# Nanobody design against acylphosphatase from Mycobacteroides abscessus

The target was acylphosphatase from Mycobacteroides abscessus, an enzyme that hydrolyses acyl phosphates.

Target sequence: MSPEVRLSAWVHGHVQGVGFRWWVRSRALELGLTGYAANTRDGRVHVVARGTQVACEQLLATLNGGETPGRVDLVVDSWHEPGEPISGFSER

The site lay on the target's β-strands and comprised Trp10, His12, Arg44 and the stretch from Leu74 to His80. The binder was a nanobody, numbered sequentially along its chain rather than by an antibody scheme.

Starting design: DVQLVESGGGLVQPGGSLRLSCAASESIARFYSMAWYRQGPGEQRELVAVINTRGGTKYADSVKGRFTISRDNAKNMVYLLMSNLRPEDTAVYYCNRYDEEPWGQGTQVTVSS

The two are predicted to dock like this:
Amino acid sequence: MSPEVRLSAWVHGHVQGVGFRWWVRSRALELGLTGYAANTRDGRVHVVARGTQVACEQLLATLNGGETPGRVDLVVDSWHEPGEPISGFSER
Amino acid sequence: DVQLVESGGGLVQPGGSLRLSCAASESIARFYSMAWYRQGPGEQRELVAVINTRGGTKYADSVKGRFTISRDNAKNMVYLLMSNLRPEDTAVYYCNRYDEEPWGQGTQVTVSS
Repeated sequence: MSPEVRLSAWVHGHVQGVGFRWWVRSRALELGLTGYAANTRDGRVHVVARGTQVACEQLLATLNGGETPGRVDLVVDSWHEPGEPISGFSER
Repeated sequence: DVQLVESGGGLVQPGGSLRLSCAASESIARFYSMAWYRQGPGEQRELVAVINTRGGTKYADSVKGRFTISRDNAKNMVYLLMSNLRPEDTAVYYCNRYDEEPWGQGTQVTVSS
């Protein structure tokens, strides 16, 4: 069984108030990922995704792919051990 | 676990240059976006530059055009090349995994005549 990983991605750009979190959730669910997308006070979106490395990499590529709502300027990614299981994929 | 050791600080005249180095344990640099922060006297720590796992960068407005962050994943190193230094760049500089514990001791940069 392939071990799972956790992707933590901080998304800089014009990404709040534009449907970005809903869009990320939709893509994550299609990839079978769990986690969340959350607005921060300073205008970023924090995306946490748990699943296989391939699925998390596909989500990261999608964040950079130019098809998101709004405008993504930079994705600051970090990769971690999976941690506690997460149920579903939610917006915050 | 992850250990980060900053070096390369020192005393430099205005207009001068320094290169800070950050040695990361093992190959963690390619798994983490890495950042430089600084803290001046009596100030809160502030983000100076960030480099993601793919080499993308972002800078604070106050250093844009003067500082360059880079990484060498083969050596597990992160660098901050600082050019045209000003007295207001005086601070302790910290390398970090984008605002995550633990923080290192930092390296002091002092820009003074």

Every structure and binding outcome here was computed, not measured. Substitutions were always made in the binder, and each round was compared with the running best, initially the starting design.

## Round 1: Y32R, S33Y and Y98F

In CDR1, Tyr32 lay against target Ser78 and His80, while Ser33 touched Val76 and hydrogen-bonded to Asp77. In CDR3, Tyr98 rested on target Trp10 and Val76 and hydrogen-bonded to His12 and Arg44.

Together, the substitutions were predicted to reduce affinity sharply. No reliable bound arrangement emerged. Crowding at position 33 or loss of the Tyr98 hydroxyl could have been responsible, but the effects could not be separated.

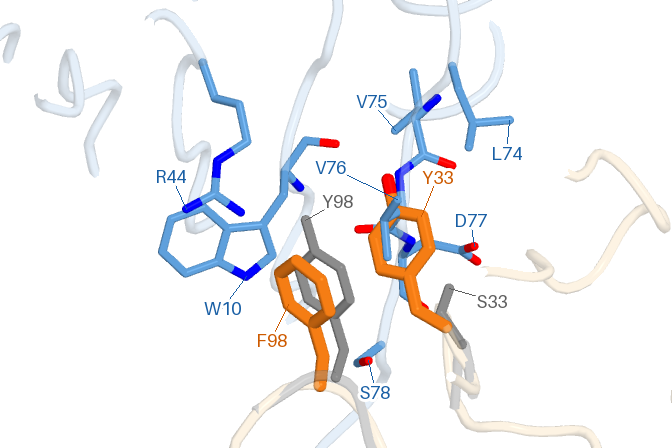
Y98F and S33Y overlaid on the earlier pose near target Trp10, Arg44 and Val76, with old side chains gray, new ones orange and target residues blue. In every panel, a dashed line is a polar contact in that particular model; some don't hold up in repeat predictions, and the text doesn't count them.

## Round 2: F31Y and S33N

Phe31 lay against target Trp79 and shared a backbone hydrogen bond with it. Ser33 bonded to both the backbone and side chain of Asp77.

With these substitutions, modelled binding improved, and the variant became the running best. Tyr31 had no persistent contact, and Asn33 kept only Val76 and a bond to the Asp77 backbone. Binder Tyr32, Val50 and Thr53 also lost contacts, while Lys58 gained packing and a salt bridge with target Asp73. That bridge may have compensated, but the contacts did not clearly explain the gain.

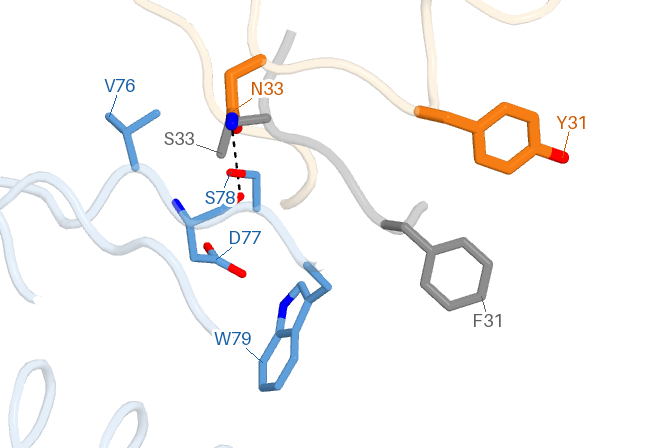
S33N and F31Y beside target Val76, Asp77, Ser78 and Trp79.

## Round 3: R54D and T57I

In CDR2, Arg54 formed a salt bridge with target Asp77, and Thr57 only grazed Leu74.

Predicted affinity fell steeply, and the complex could not be modelled with confidence. Placing a negative charge near Asp77 probably turned attraction into repulsion, although T57I may have contributed.

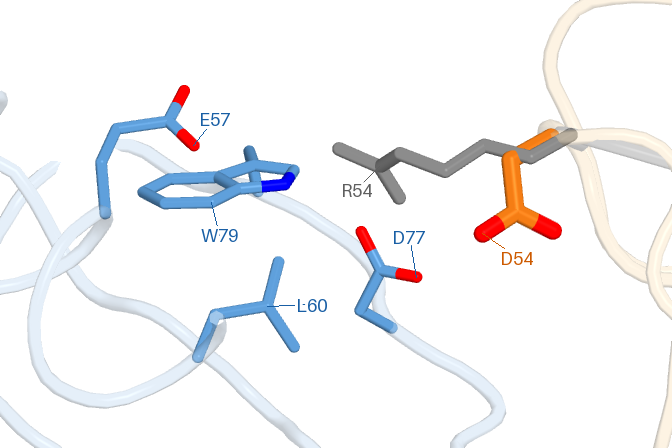
R54D overlaid on the earlier pose near target Glu57, Asp77 and Trp79.

## Round 4: N52D, G56N and Y98R

Asn52 hydrogen-bonded to the backbone of target Val75, Gly56 brushed Leu74, and Tyr98 contacted Trp10, His12, Arg44 and Val76.

The combination made for a much worse binder in the prediction, with no dependable pose. Aspartate lacks asparagine's hydrogen-bond donor, and arginine at 98 would bring positive charge close to target Arg44. Either was a plausible cause, and neither was isolated.

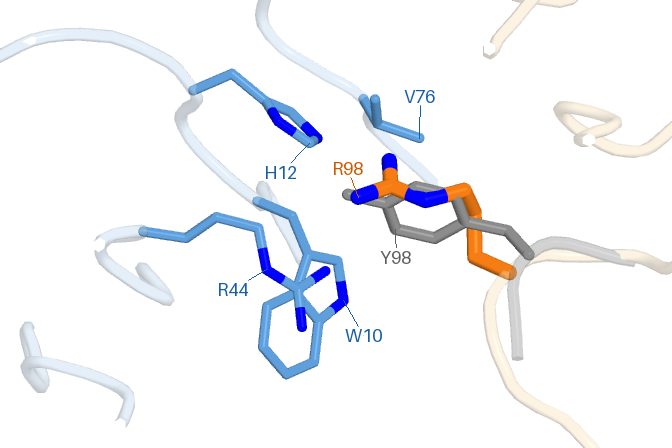
Y98R overlaid on the earlier pose near target Trp10, His12, Arg44 and Val76.

## Round 5: N52L

The substitution replaced the amide that bonded to the backbone of target Val75 with a hydrocarbon of similar size.

N52L appeared to hurt computed binding badly, leaving no trustworthy pose. Leucine's side chain cannot hydrogen-bond, so it probably left a polar group on the target strand without a partner.

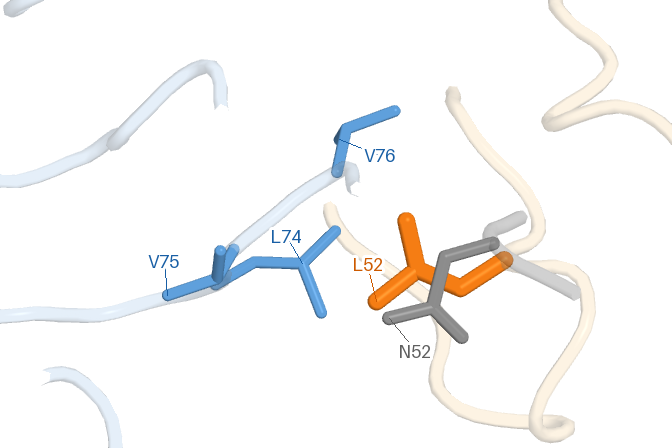
N52L overlaid on the earlier pose beside target Leu74, Val75 and Val76.

## Round 6: Y98W

Tyr98 set its ring against target Trp10 and Val76, with hydrogen bonds to His12 and Arg44.

Compared with the running best, Y98W was predicted to reduce affinity greatly, and the binder's placement became uncertain. An aromatic ring alone was apparently insufficient, perhaps because the larger indole could not reproduce tyrosine's fit or hydroxyl bonds.

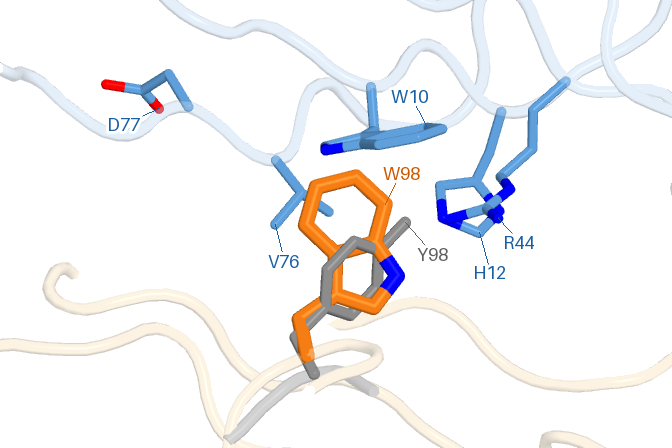
Y98W overlaid on the earlier pose near target Trp10, His12, Arg44 and Val76.

## Round 7: N33S, T53I and R54N

Asn33 touched target Val76 and bonded to the Asp77 backbone. Thr53 had no lasting contact in this design, and Arg54 paired with Asp77.

With these substitutions introduced, modelled binding weakened severely, and no convincing complex formed. Serine at 33 had been accommodated in the starting design, so suspicion fell more on removing a hydroxyl and a positive charge near Asp77.

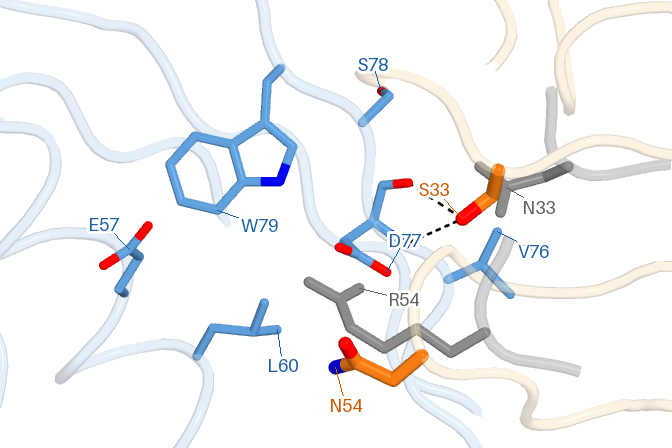
N33S and R54N near target Val76, Asp77, Ser78 and Trp79.

## Round 8: N33L, R54H and Y98L

Asn33 and Arg54 both engaged target Asp77, while Tyr98 bonded to His12 and Arg44.

Computed affinity dropped a long way, and the pose was unreliable. The leucines could not make side-chain hydrogen bonds, and histidine is shorter than arginine and usually neutral. The damage could not be assigned to any one change.

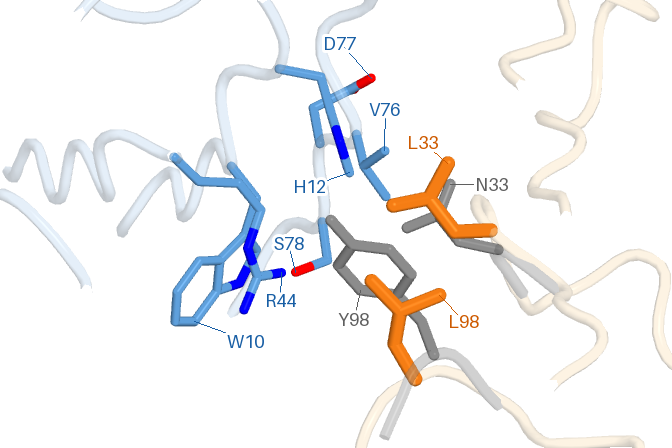
Y98L and N33L overlaid on the earlier pose near target Trp10, Arg44, Val76 and Asp77.

## Round 9: T57M

Thr57 made only glancing contact with target Leu74.

T57M made for an essentially unchanged binder in the prediction and was not carried forward. Met57 likewise only skimmed Leu74, suggesting that this position was too peripheral for a longer side chain to add useful packing.

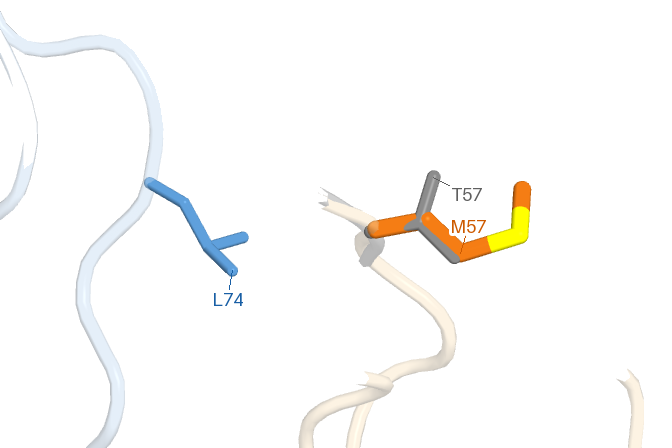
T57M beside target Leu74.

## Round 10: Y98N

Tyr98 combined packing on target Trp10 and Val76 with polar bonds to His12 and Arg44.

Y98N seemed very harmful to modelled binding and gave no credible pose. Asparagine can hydrogen-bond, but it probably lacked the reach and flat surface to serve all these partners.

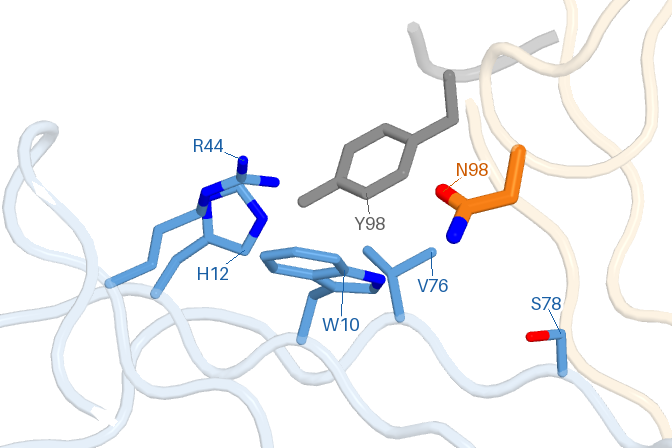
Y98N near target Trp10, His12, Arg44 and Val76.

## Round 11: K58L

Lys58 in CDR2 lay against target His12, Asp73 and Leu74 and formed a salt bridge with Asp73.

K58L was predicted to enhance affinity and became the running best. Leu58 kept all three packing partners without the salt bridge, and binder Val50 gained contact with Leu74. A nonpolar side chain probably suited this patch better, since an exposed salt bridge often contributes little once the cost of shedding water is paid.

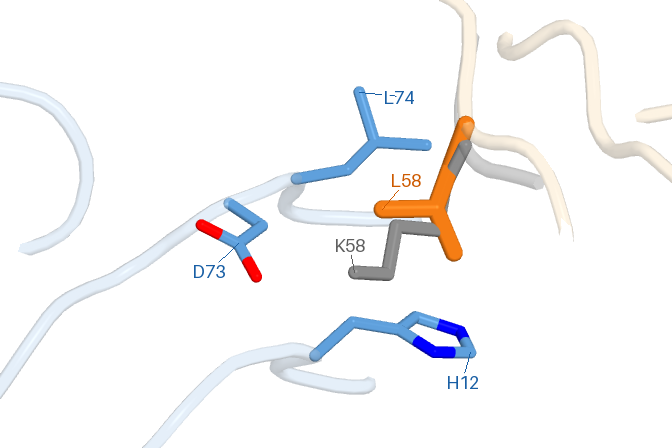
K58L beside target His12, Asp73 and Leu74.

## Round 12: G56L and L58I

Gly56 sat at the fringe of target Leu74, and Leu58 rested on His12, Asp73 and Leu74.

On introducing the pair, computed binding weakened greatly, with no well-defined complex. The loop may have needed glycine's small size or flexibility, or isoleucine's branching near the backbone may have spoiled the fit at 58.

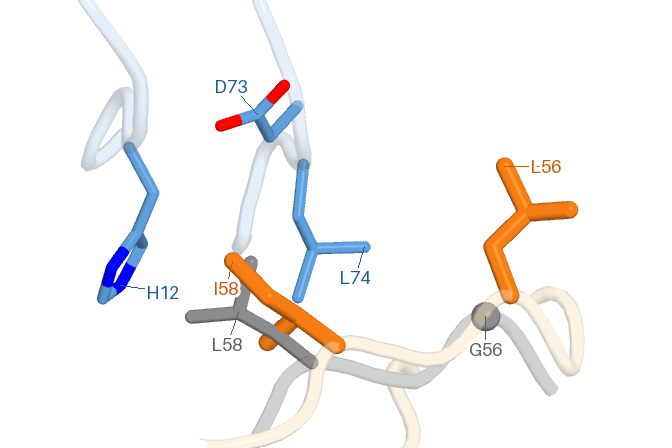
L58I and G56L near target His12, Asp73 and Leu74.

## Round 13: A29L, N33S and D99E

Neither Ala29 in CDR1 nor Asp99 in CDR3 held a steady contact. Asn33 touched target Val76 and bonded to the Asp77 backbone.

With these substitutions, predicted affinity rose, and all three were carried forward. Glu99 packed against target Trp10 and formed a salt bridge with Arg44. Ser33 kept Val76 and bonded to Asp77 and Ser78, including a backbone-to-backbone bond with Asp77, while Leu29 made no persistent contact.

Binder Tyr31 now engaged Trp79, and Tyr32 touched His80. The Arg54 salt bridge was lost, as were the contacts of Val50 with Leu74 and Leu58 with Asp73. Glutamate's extra reach and a closer fit of CDR1 along the strand were plausible reasons for the gain, though no substitution was tested alone.

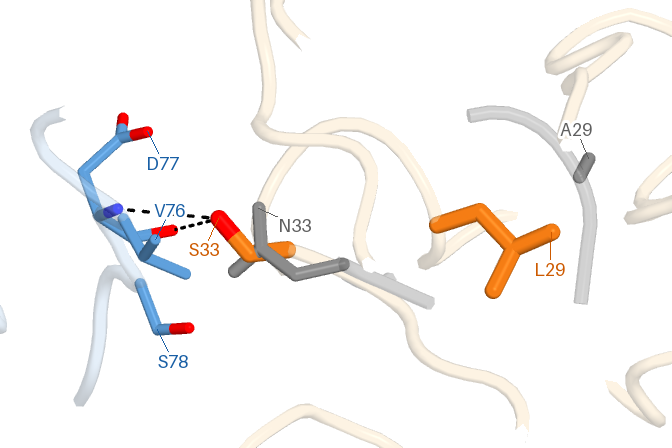
N33S and A29L near target Val76, Asp77 and Ser78.

## Round 14: T53Y

Thr53 now packed against target Asp77 and hydrogen-bonded to it through both backbone and side chain.

T53Y made for a far worse predicted binder. Tyr53 still touched and bonded to Asp77 but lost the backbone bond, and binder Tyr31 and Tyr32 let go of Trp79 and His80. The return of the Arg54 salt bridge and added packing by Val50 and Tyr98 did not compensate. The bulky ring probably pushed CDR1 off the strand.

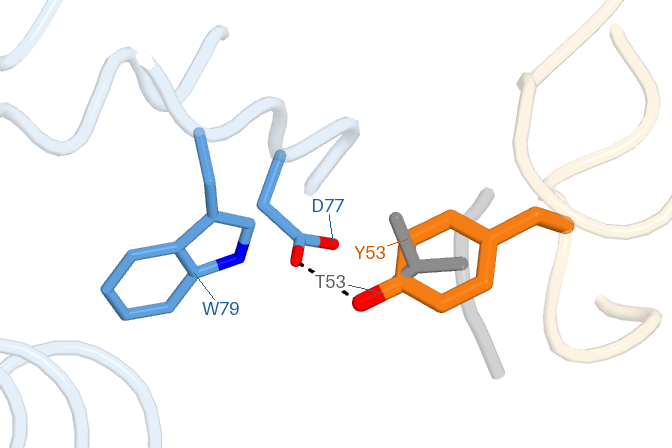
T53Y beside target Asp77 and Trp79.

## Round 15: S33W

Ser33 sat against target Val76, hydrogen-bonded to Asp77 and Ser78.

S33W looked strongly detrimental to computed binding, and the binder found no reliable position. Serine and asparagine had both fitted here, so the indole was probably too large to let the backbones approach.

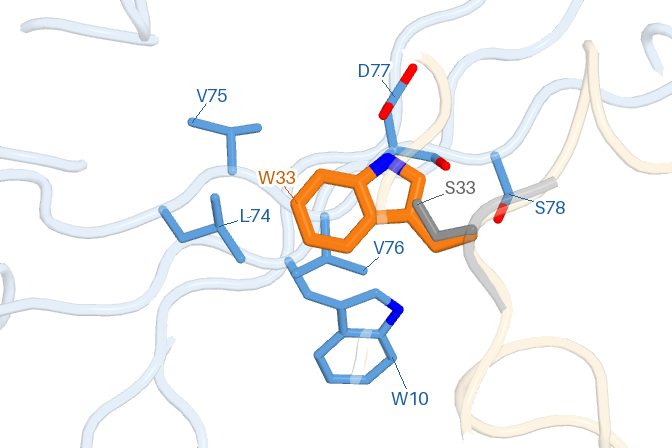
S33W overlaid on the earlier pose near target Val76, Asp77 and Ser78.

## Round 16: L58N and E99S

Leu58 rested on target His12 and Leu74, while Glu99 touched Trp10 and paired with Arg44.

The two substitutions were predicted to reduce affinity substantially. Asn58 only brushed its neighbours, and Ser99 kept Trp10 but lost the salt bridge. Weaker nonpolar packing and the missing charge pair could each have contributed.

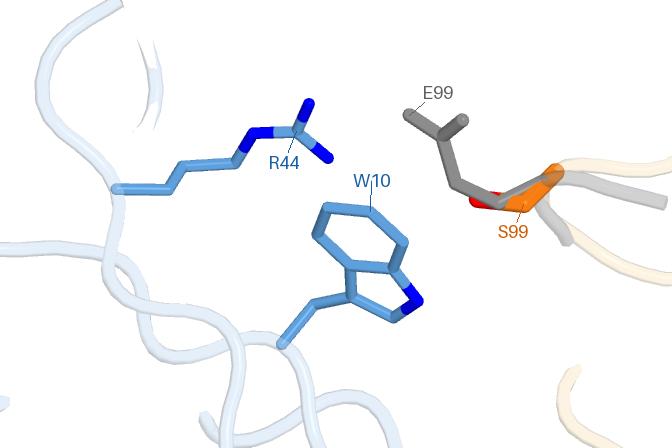
E99S beside target Trp10 and Arg44.

## The resulting design

The best design overall came from round 13 and differed from the start by A29L, F31Y, K58L and D99E, with position 33 back at serine. It was predicted to bind far better than the starting design, with a confidently modelled interface.

Final design: DVQLVESGGGLVQPGGSLRLSCAASESILRYYSMAWYRQGPGEQRELVAVINTRGGTLYADSVKGRFTISRDNAKNMVYLLMSNLRPEDTAVYYCNRYEEEPWGQGTQVTVSS

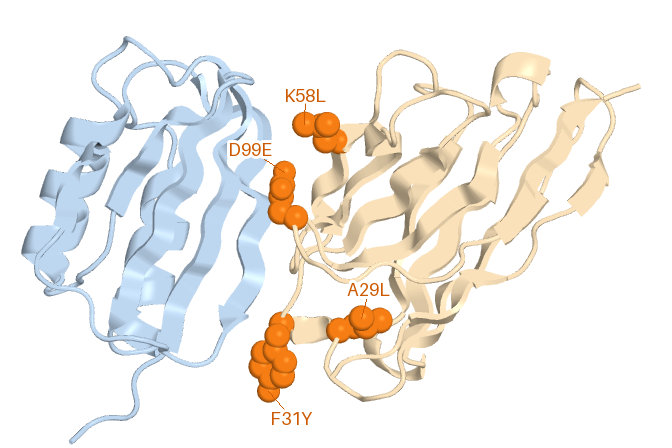
The whole final complex, with the target pale blue, the binder pale orange and side chains that differ from the start as orange spheres.

## What this target wants from a binder

The predictions favored close hydrogen bonding along the target strand from Val75 to Trp79. This called for a small polar residue at binder position 33, best represented by serine, an asparagine at 52 for the Val75 backbone, and a compact threonine at 53 for Asp77. Aromatic residues at 31 and 32 covered target Trp79 and His80, and Val50 rested on Val76.

Beside that strand, the predictions favored tyrosine at binder position 98, whose ring and hydroxyl together served target Trp10, Val76, His12 and Arg44. Every variant replacing it fared far worse, including the single changes to tryptophan and asparagine. Leucine was preferred to lysine at 58, against His12 and Leu74. Glutamate at 99 reached Arg44, although its benefit was never isolated.

The clearest things to avoid were large rings at 33 or 53, a nonpolar side chain at 52, and loss of Tyr98. Replacing Gly56 or Arg54 also looked risky, but only on evidence from combined substitutions, and the Arg54 salt bridge was absent from the final model.